Mutating a nanobody against a bacterial peptidase M15A domain protein

The target was a bacterial peptidase M15A C-terminal domain-containing protein.

Target sequence: MSNMYLSPHFRLSEFTRSATAERLQINNQPDAAHLQNLMQLAQSLEEVRALFNVPLLVSSGYRSAALNQAVGGVATSDHAQGLAADFTVQGQSVQEVCQAIERSGIRFDQLIFEQGVTDWVHLGIGSRMRQQVLSWRRGVGYVPGIRKIETGGV

Starting nanobody, numbered sequentially along the chain: QVQLQESGGGLVQPGGSLRLSCAASGLTVTIRFMSWYRQAPGKERELVATTFSKSDFTQYADSVKGRFTISRDNAKNTVSLQMNSLKPEDTAVYYCNLFGYSGGRLVSYWGQGTQVTVSS

Computed backbone of the complex, before any changes:
């Protein structure tokens, strides 16, 4: 499958590249149904990009069933359907990006401020289209809204 | 129920041209994009071209760029594929696809396909 543009600013490889897939020799090419989902996802990311007018840096997009399992993703993950992207925006804090998306009117299913060793945005366009806004941190889990999650000593 | 009907396939010599057309009916869907796919015997179905409902951006497979042109008539809910400089490797069943929203859900509809054969 060629490294086509799915939208004016997003190429297919930005959603399919994976160091884990390369290391484990996992084929991470979408089928037609997942490619269609990625084309819609790219449109949603164009709307996000337009908020900032700078590149988005996608760290995870489509994960084939094999790749999703290898990275510990749940089987029903939107990433396994080509319906989610994890990304940062060049020059912007992740919290600010999430807040801007929340205020923007952009349609989504889930927007998650993910807080790990580094932070990222998870944007999902799964079929429910709930406009659900969450924050997540390991050891705490999910809380509503876009906010820094504090980890106590316990 | 959305239905898609392709037409315009046939037998053509290398270097020739064909124009495919796809008519959509029964539309209760907010169309996001429409595409042409093709499938040669023993191969996976592959994307050929896409046109988007809210953008002048168009997408083509590398193998058809400069030879094929996708266009859309919103008033008739049709999409067309002008195929020029046809090659034997363009031989395939060509499928129309419509992707959009129905009741807030993402939906995809396929036509039955039209055969294109490029042979001397």
């Amino acid at each position: 499958m060629s490294n086509m543009y799915l939208s004016p600013h997003f190429r297919l490889s930005e959603f399919t590249r994976s160091a884990t897939a390369e290391r484990l020799q996992i084929n991470n090419q979408p089928d037609a149904a997942h490619l269609q989902n990625l084309m819609q996802l790219a449109q949603s990311l164009e709307e996000v990009r337009a908020l900032f007018n700078v590149p988005l840096l996608v760290s995870s997009g489509y994960r084939s069933a094999a790749l999703n399992q290898a990275v510990g993703g749940v089987a029903t993950s939107d990433h396994a359907q080509g319906l989610a992207a994890d990304f940062t925006v060049q020059g912007q804090s992740v919290q600010e990006v999430c807040q801007a998306i929340e205020r923007s009117g952009i349609r989504f299913d889930q927007l998650i401020f993910e807080q790990g060793v580094t932070d990222w945005v998870h944007l999902g366009i799964g079929s429910r289209m709930r406009q659900q806004v969450l924050s997540w941190r390991r050891g705490v889990g999910y809380v509503p809204g876009i906010r820094k999650i504090e980890t106590g000593g316990v | 129920q959305v239905q898609l009907q392709e037409s315009g396939g046939g037998l053509v010599q290398p270097g020739g041209s064909l124009r495919l057309s796809c008519a959509a009916s029964g539309l209760t869907v907010t169309i996001r994009f429409m595409s042409w796919y093709r499938q040669a015997p023993g191969k996976e179905r592959e994307l050929v071209a896409t046109t988007f409902s809210k953008s002048d951006f168009t997408q083509y497979a590398d193998s058809v760029k400069g030879r094929f042109t996708i266009s859309r008539d919103n008033a008739k809910n049709t999409v067309s594929l002008q195929m020029n400089s046809l090659k034997p490797e363009d031989t395939a069943v060509y499928y129309c696809n419509l992707f959009g929203y129905s009741g807030g859900r993402l939906v995809s509809y396929w036509g039955q396909g039209t055969q294109v054969t490029v042979s001397s």

All structures and binding outcomes here were computed predictions, and none was checked by experiment.

Following F57Y, L106V and S108R, the binder was predicted to bind much more weakly than the starting design, its parent. In the parent, CDR2's Phe57 lay against the target loop from Tyr5 to Pro8. In CDR3, Leu106 only grazed the target, while Ser108 hydrogen-bonded to the target's Gln36. The variant had no reliable pose, and no single mutation could be blamed.

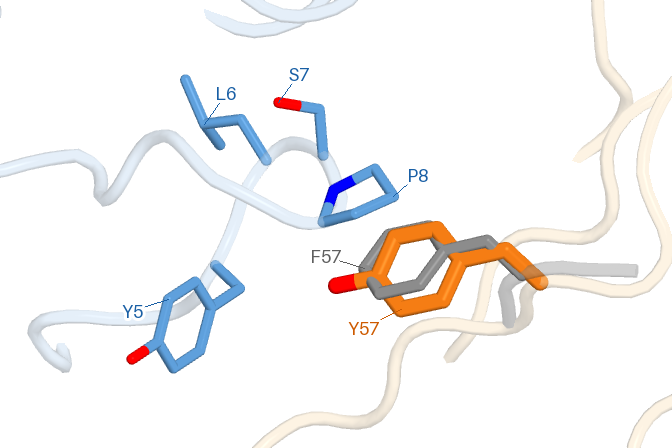
F57Y, with the variant overlaid on the parent's pose, showing the old side chain in gray, the new in orange and target residues Tyr5 to Pro8 in blue. Dashes in these pictures mark polar contacts in a single prediction; the discussion ignores those that don't recur across predictions.

S108I was evaluated alone, and its modelled binding was far weaker than the parent's. Isoleucine is bulkier than serine and lacks the hydroxyl that had bonded to the target's Gln36. The binder could no longer be placed with confidence, suggesting that this position needed a small, polar side chain.

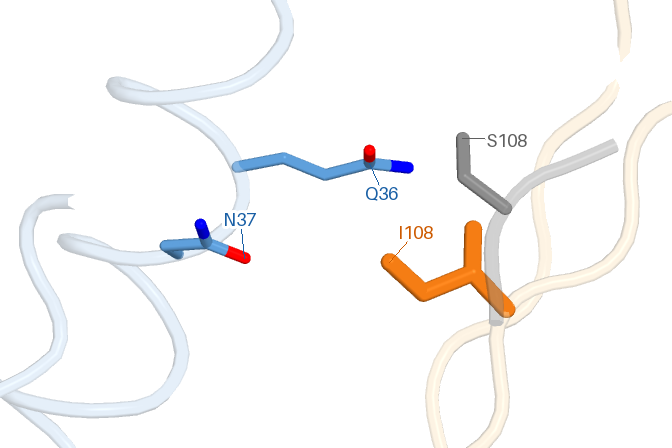
S108I beside the target's Gln36 and Asn37.

Together, F57Y, N97Y and S108T appeared highly detrimental to predicted binding, and no dependable pose emerged. The binder's Asn97 and Ser108 had both hydrogen-bonded to the target's Gln36. Threonine keeps a hydroxyl, but a large tyrosine at 97 may have crowded the site. Neither change was separated from the hydroxyl added at 57.

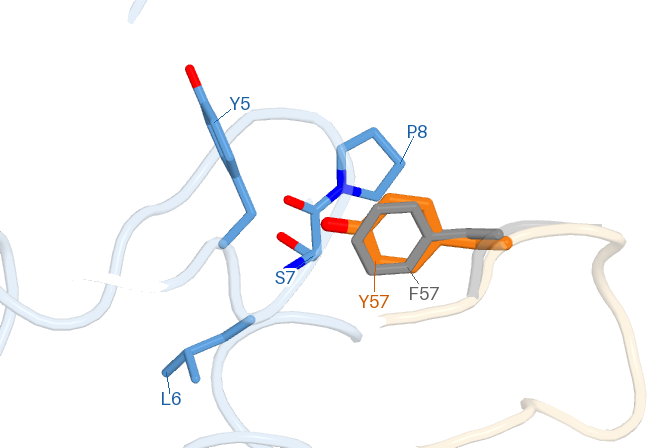
F57Y, with the variant overlaid on the parent's pose, beside the target's Tyr5 to Pro8.

Following Y101R in CDR3, the binder was expected to bind more strongly, and this variant became the parent. Like the tyrosine before it, Arg101 only brushed the target's Gln40 and Met129. The new contact lay elsewhere, a hydrogen bond from the binder's framework Tyr37 to the target's Gln36, so the benefit may have been indirect.

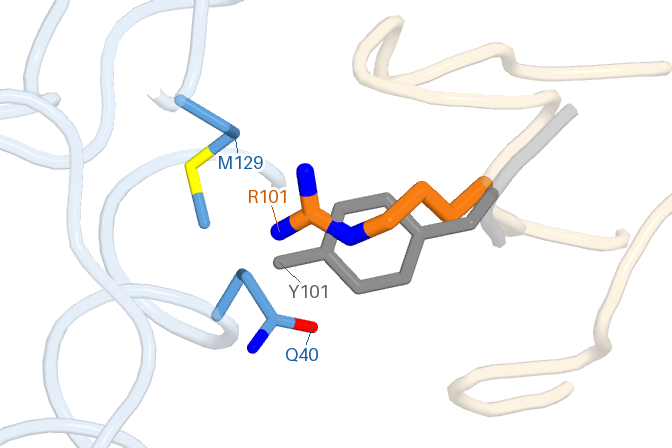
Y101R near the target's Gln40 and Met129.

R101F, L106Q and S108N were evaluated together and gave much weaker computed binding than the parent. Phe101 packed against the target's Arg107 and Met129, Gln106 bonded to the backbone of the target's Ile125, and Asn108 kept the bond to Gln36. The binder's Arg32 even gained a salt bridge to the target's Glu47. However, binder Leu47 lost target Met4, and binder Phe57 lost target Leu6. Loosening the hold on that N-terminal loop may have outweighed the gains.

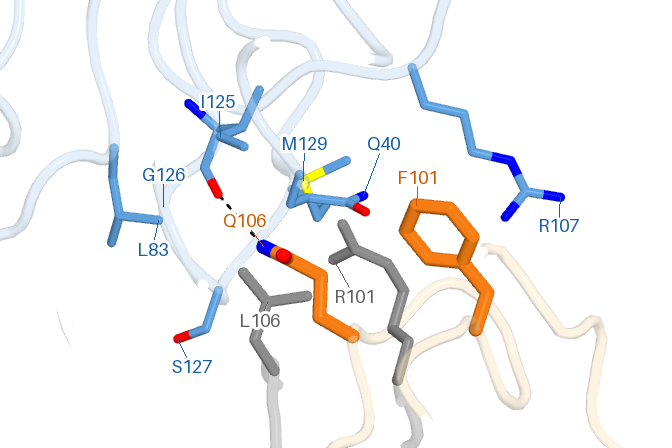
L106Q and R101F among target residues including Gln40, Arg107, Ile125 and Met129.

The combination of F33Y, L106Q and S108N appeared detrimental to modelled binding. In CDR1, Phe33 had rested on the target's helical Gln36, Met39 and Gln40. Tyr33 instead packed on Met39 and Gln43, and hydrogen-bonded to Gln43 and the backbones of Leu6 and Met39. The binder's Gln106 bonded to the target's Asn37 and Asn108 still reached Gln36, but binder Tyr37 lost its bond to Gln36. Added hydrogen bonds evidently did not guarantee a better prediction.

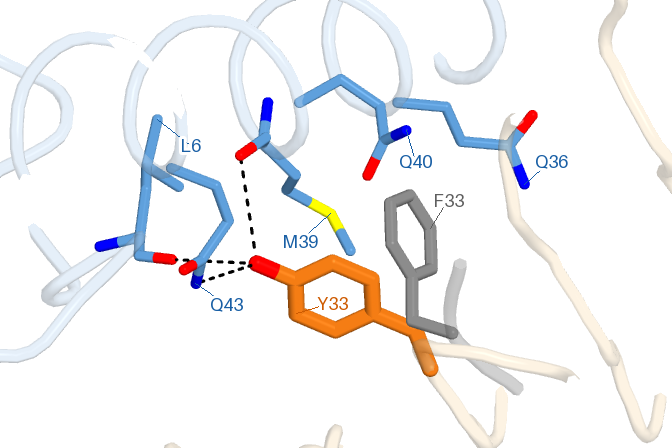
F33Y with the target's Leu6, Gln36, Met39, Gln40 and Gln43.

Following F52A in CDR2, the binder was predicted to bind more weakly. Phe52 had packed against the target's Gln43, whereas alanine's methyl group made no lasting contact. The binder's Phe33 exchanged target Gln36 for Gln43, but this apparently did not make up for the missing ring.

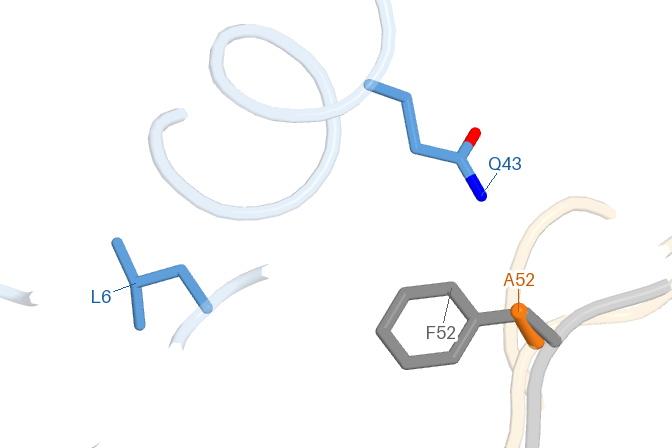
F52A near the target's Leu6 and Gln43.

F33Y was evaluated by itself, and its expected binding fell far below the parent's. Tyr33 kept the packing on the target's Met39 but lost Gln36 and Gln40, and formed none of the hydrogen bonds seen in the triple mutant. Burying a hydroxyl without a partner is costly, which may explain the drop.

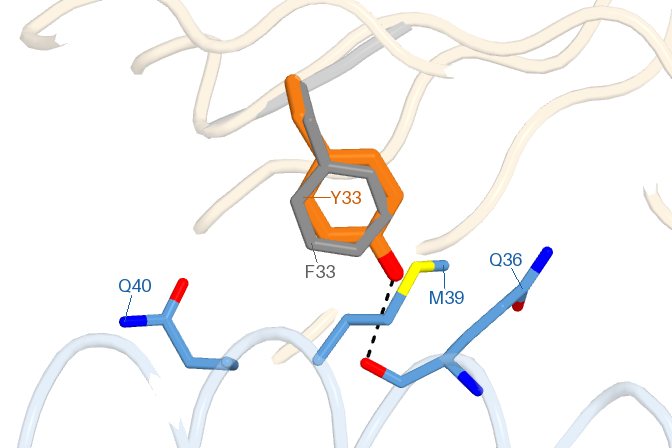
F33Y beside the target's Gln36, Met39 and Gln40.

S108N alone appeared highly detrimental to computed binding. Asparagine preserved the hydrogen bond to the target's Gln36, and the binder's Arg101 gained packing on target Met129, so the contacts did not explain the loss. Serine's small size may have mattered as well as its polarity. The result also made S108N a suspect in both earlier combinations containing it.

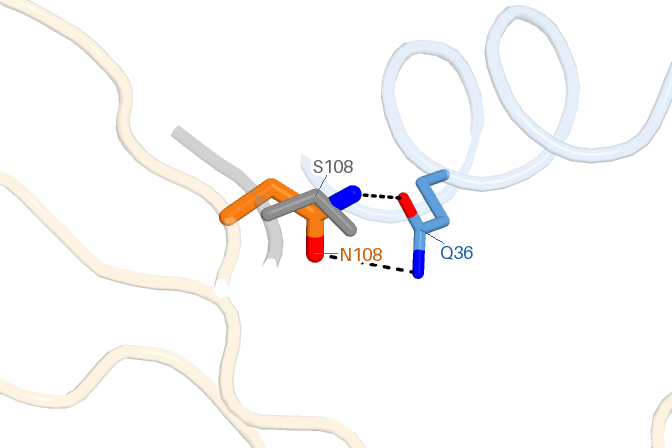
S108N beside the target's Gln36.

Following S102K in CDR3, the binder was predicted to bind about as strongly as before, and the parent was kept. Neither serine nor lysine touched the target consistently, which probably explains why the extra length and positive charge made little difference.

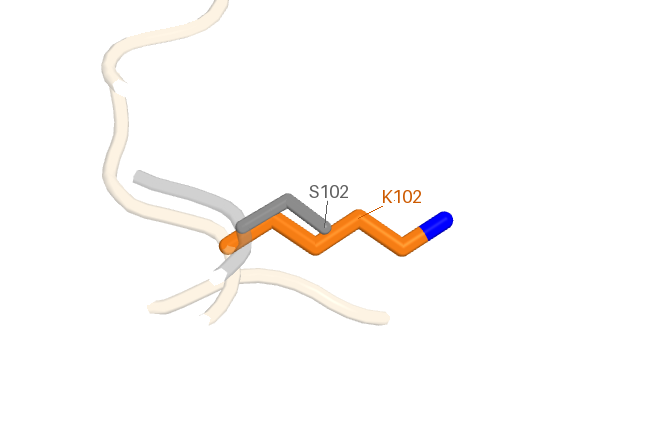
S102K, with no target residue near enough to be shown.

F33N was evaluated and gave far weaker modelled binding than the parent, with no trustworthy pose. A small polar amide probably could not replace the broad ring that had covered the target's Gln36, Met39 and Gln40.

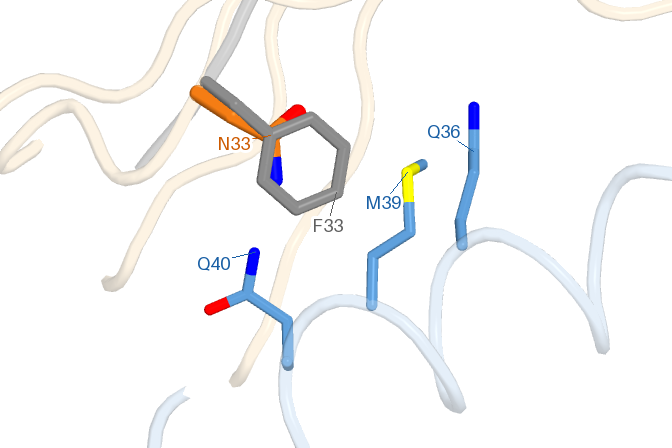
F33N with the target's Gln36, Met39 and Gln40.

F33L appeared strongly detrimental to predicted binding, and its pose was also uncertain. Leucine is hydrophobic but smaller than phenylalanine and not flat. This suggested that the target surface around Met39 needed the size and shape of an aromatic ring.

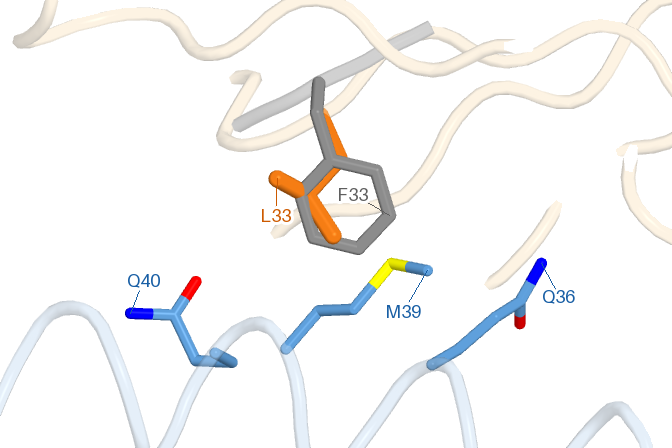
F33L with the target's Gln36, Met39 and Gln40.

Following I31P in CDR1, the binder was expected to bind more strongly, and the mutation was carried forward alongside Y101R. Neither isoleucine nor proline made steady contact with the target, but other contacts shifted. The binder's Phe33 traded target Gln36 for Gln43, while its Tyr37 and Gln59 gained packing on target Ala32 and Tyr5, respectively. Proline restricts the backbone, so it may have held CDR1 in a more suitable shape.

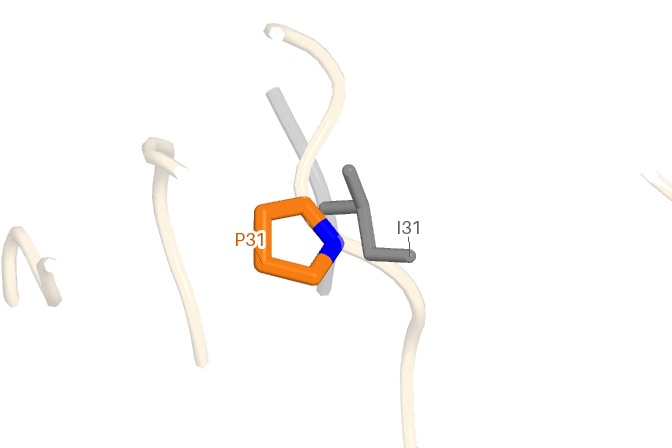
I31P, with no target residue near enough to be shown.

F33Y, R101F and L106Q were evaluated together and gave stronger computed binding than the parent, which this variant replaced. Tyr33 kept its packing on the target's Met39 and hydrogen-bonded to Gln43 and the Leu6 backbone, linking helix and loop. Arg101 had by then been contacting the target's Ile125 backbone and Met129, whereas Phe101 lay on Gln40 and Gln43. Gln106 replaced leucine's packing on Gln40 with hydrogen bonds to Asn37 and Gln40, amide pairing with amide. The binder's Phe52 also moved from target Gln43 to Pro8.

Each of these mutations had appeared in variants predicted to bind more weakly. This time Pro31 was present and Ser108 was intact, and either may have mattered. The credit could not be divided among the three.

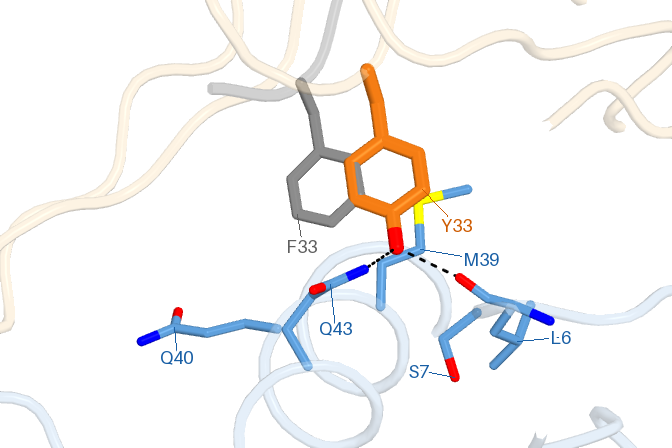
F33Y with the target's Leu6, Ser7, Met39, Gln40 and Gln43.

Together, Y33V, Q59R and N97W appeared severely detrimental to modelled binding, leaving no credible pose. Valine removed the ring and hydroxyl at 33. Arginine replaced a CDR2 glutamine that had packed on the target's Met4 and Tyr5 and bonded to the Tyr5 backbone. Tryptophan put a large ring where the binder's Asn97 had bonded to target Gln36. Any of these could have been responsible.

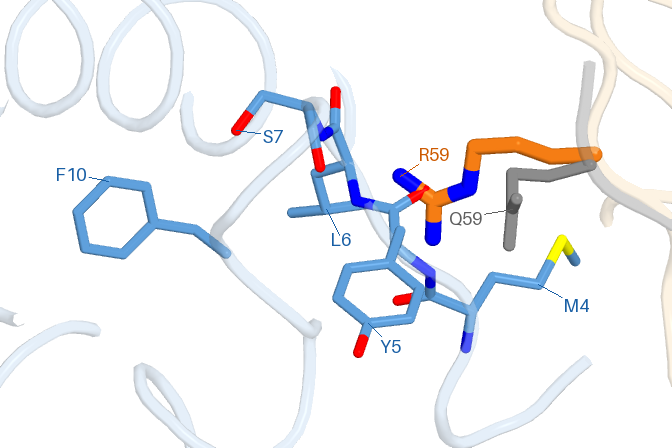
Q59R, with the variant overlaid on the parent's pose, near the target's Met4 to Ser7 and Phe10.

Following F99L in CDR3, the binder was predicted to bind more weakly. Leucine still packed on the target's Gln36 and Met39 and added Gln40. Around it, the binder's Arg32 switched its hydrogen bond from target Gln43 to Gln40, and the binder's Gly100 backbone gained a bond to Gln40 while Gln106 lost its own. The aromatic ring may have supported a better arrangement along the helix.

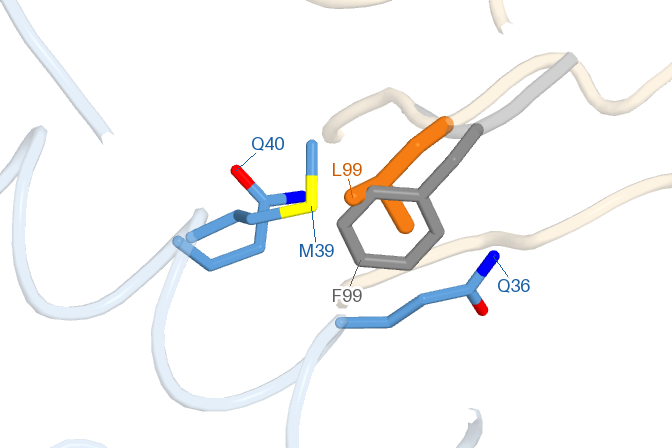
F99L beside the target's Gln36, Met39 and Gln40.

F52S was evaluated, and its expected binding was much weaker than the parent's. Serine lost the ring's packing on the target's Pro8 and made no stable contact. Hydrogen bonds also disappeared from binder Arg32 to target Gln43, from Tyr33 to the Leu6 backbone and from Gln106 to Gln40. As with alanine, a small side chain seemed unable to brace this part of the interface.

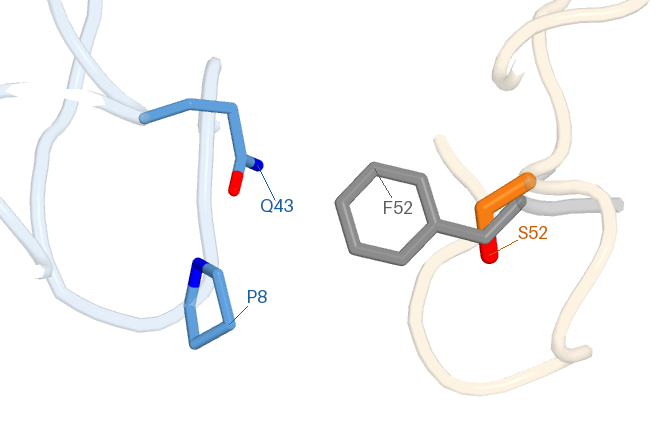
F52S near the target's Pro8 and Gln43.

Y33L appeared highly detrimental to computed binding, and no convincing pose was found. Leucine could supply neither tyrosine's hydrogen bonds to the target's Leu6 and Gln43 nor its flat face against Met39. As with F33L, this pointed to a need for an aromatic ring.

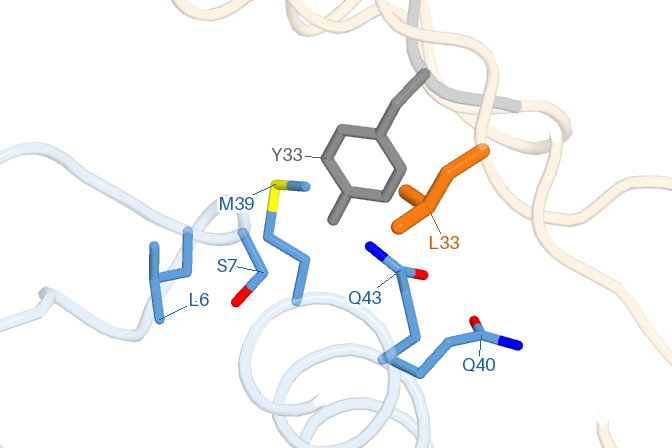
Y33L with the target's Leu6, Ser7, Met39, Gln40 and Gln43.

The best design overall carried I31P, F33Y, Y101F and L106Q relative to the start. It had a confidently modelled interface and was predicted to bind far more strongly than the starting nanobody.

Final sequence: QVQLQESGGGLVQPGGSLRLSCAASGLTVTPRYMSWYRQAPGKERELVATTFSKSDFTQYADSVKGRFTISRDNAKNTVSLQMNSLKPEDTAVYYCNLFGFSGGRQVSYWGQGTQVTVSS

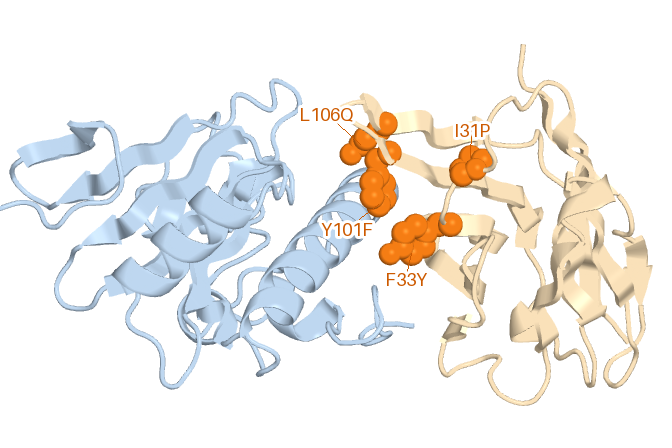
The final complex, with the target in pale blue, the binder in pale orange and side chains that differ from the start as orange spheres.

The predictions favored a binder that held both the target's N-terminal loop, Met4 to Pro8, and its helical face from Ala32 to Gln43. On the loop, the binder used hydrophobic Leu47, aromatic Phe52 and Phe57, and Gln59 for a backbone hydrogen bond, although only position 52 was tested alone. On the helix, aromatic rings at binder positions 33 and 99 covered Met39, and Phe101 lay across Gln40 and Gln43. The target's amides took polar partners: Tyr37, Asn97 and Ser108 for Gln36, Gln106 for Asn37 and Gln40, and Arg32 and Tyr33 for Gln43.

The predictions also favored proline at binder position 31, and accepted tyrosine at 33 only in a combination where its hydroxyl found partners. They were indifferent to lysine at 102. They argued against removing the rings at 33, 52 or 99, against enlarging Ser108 even when its hydrogen bond survived, and, less certainly, against bulky aromatics at 97.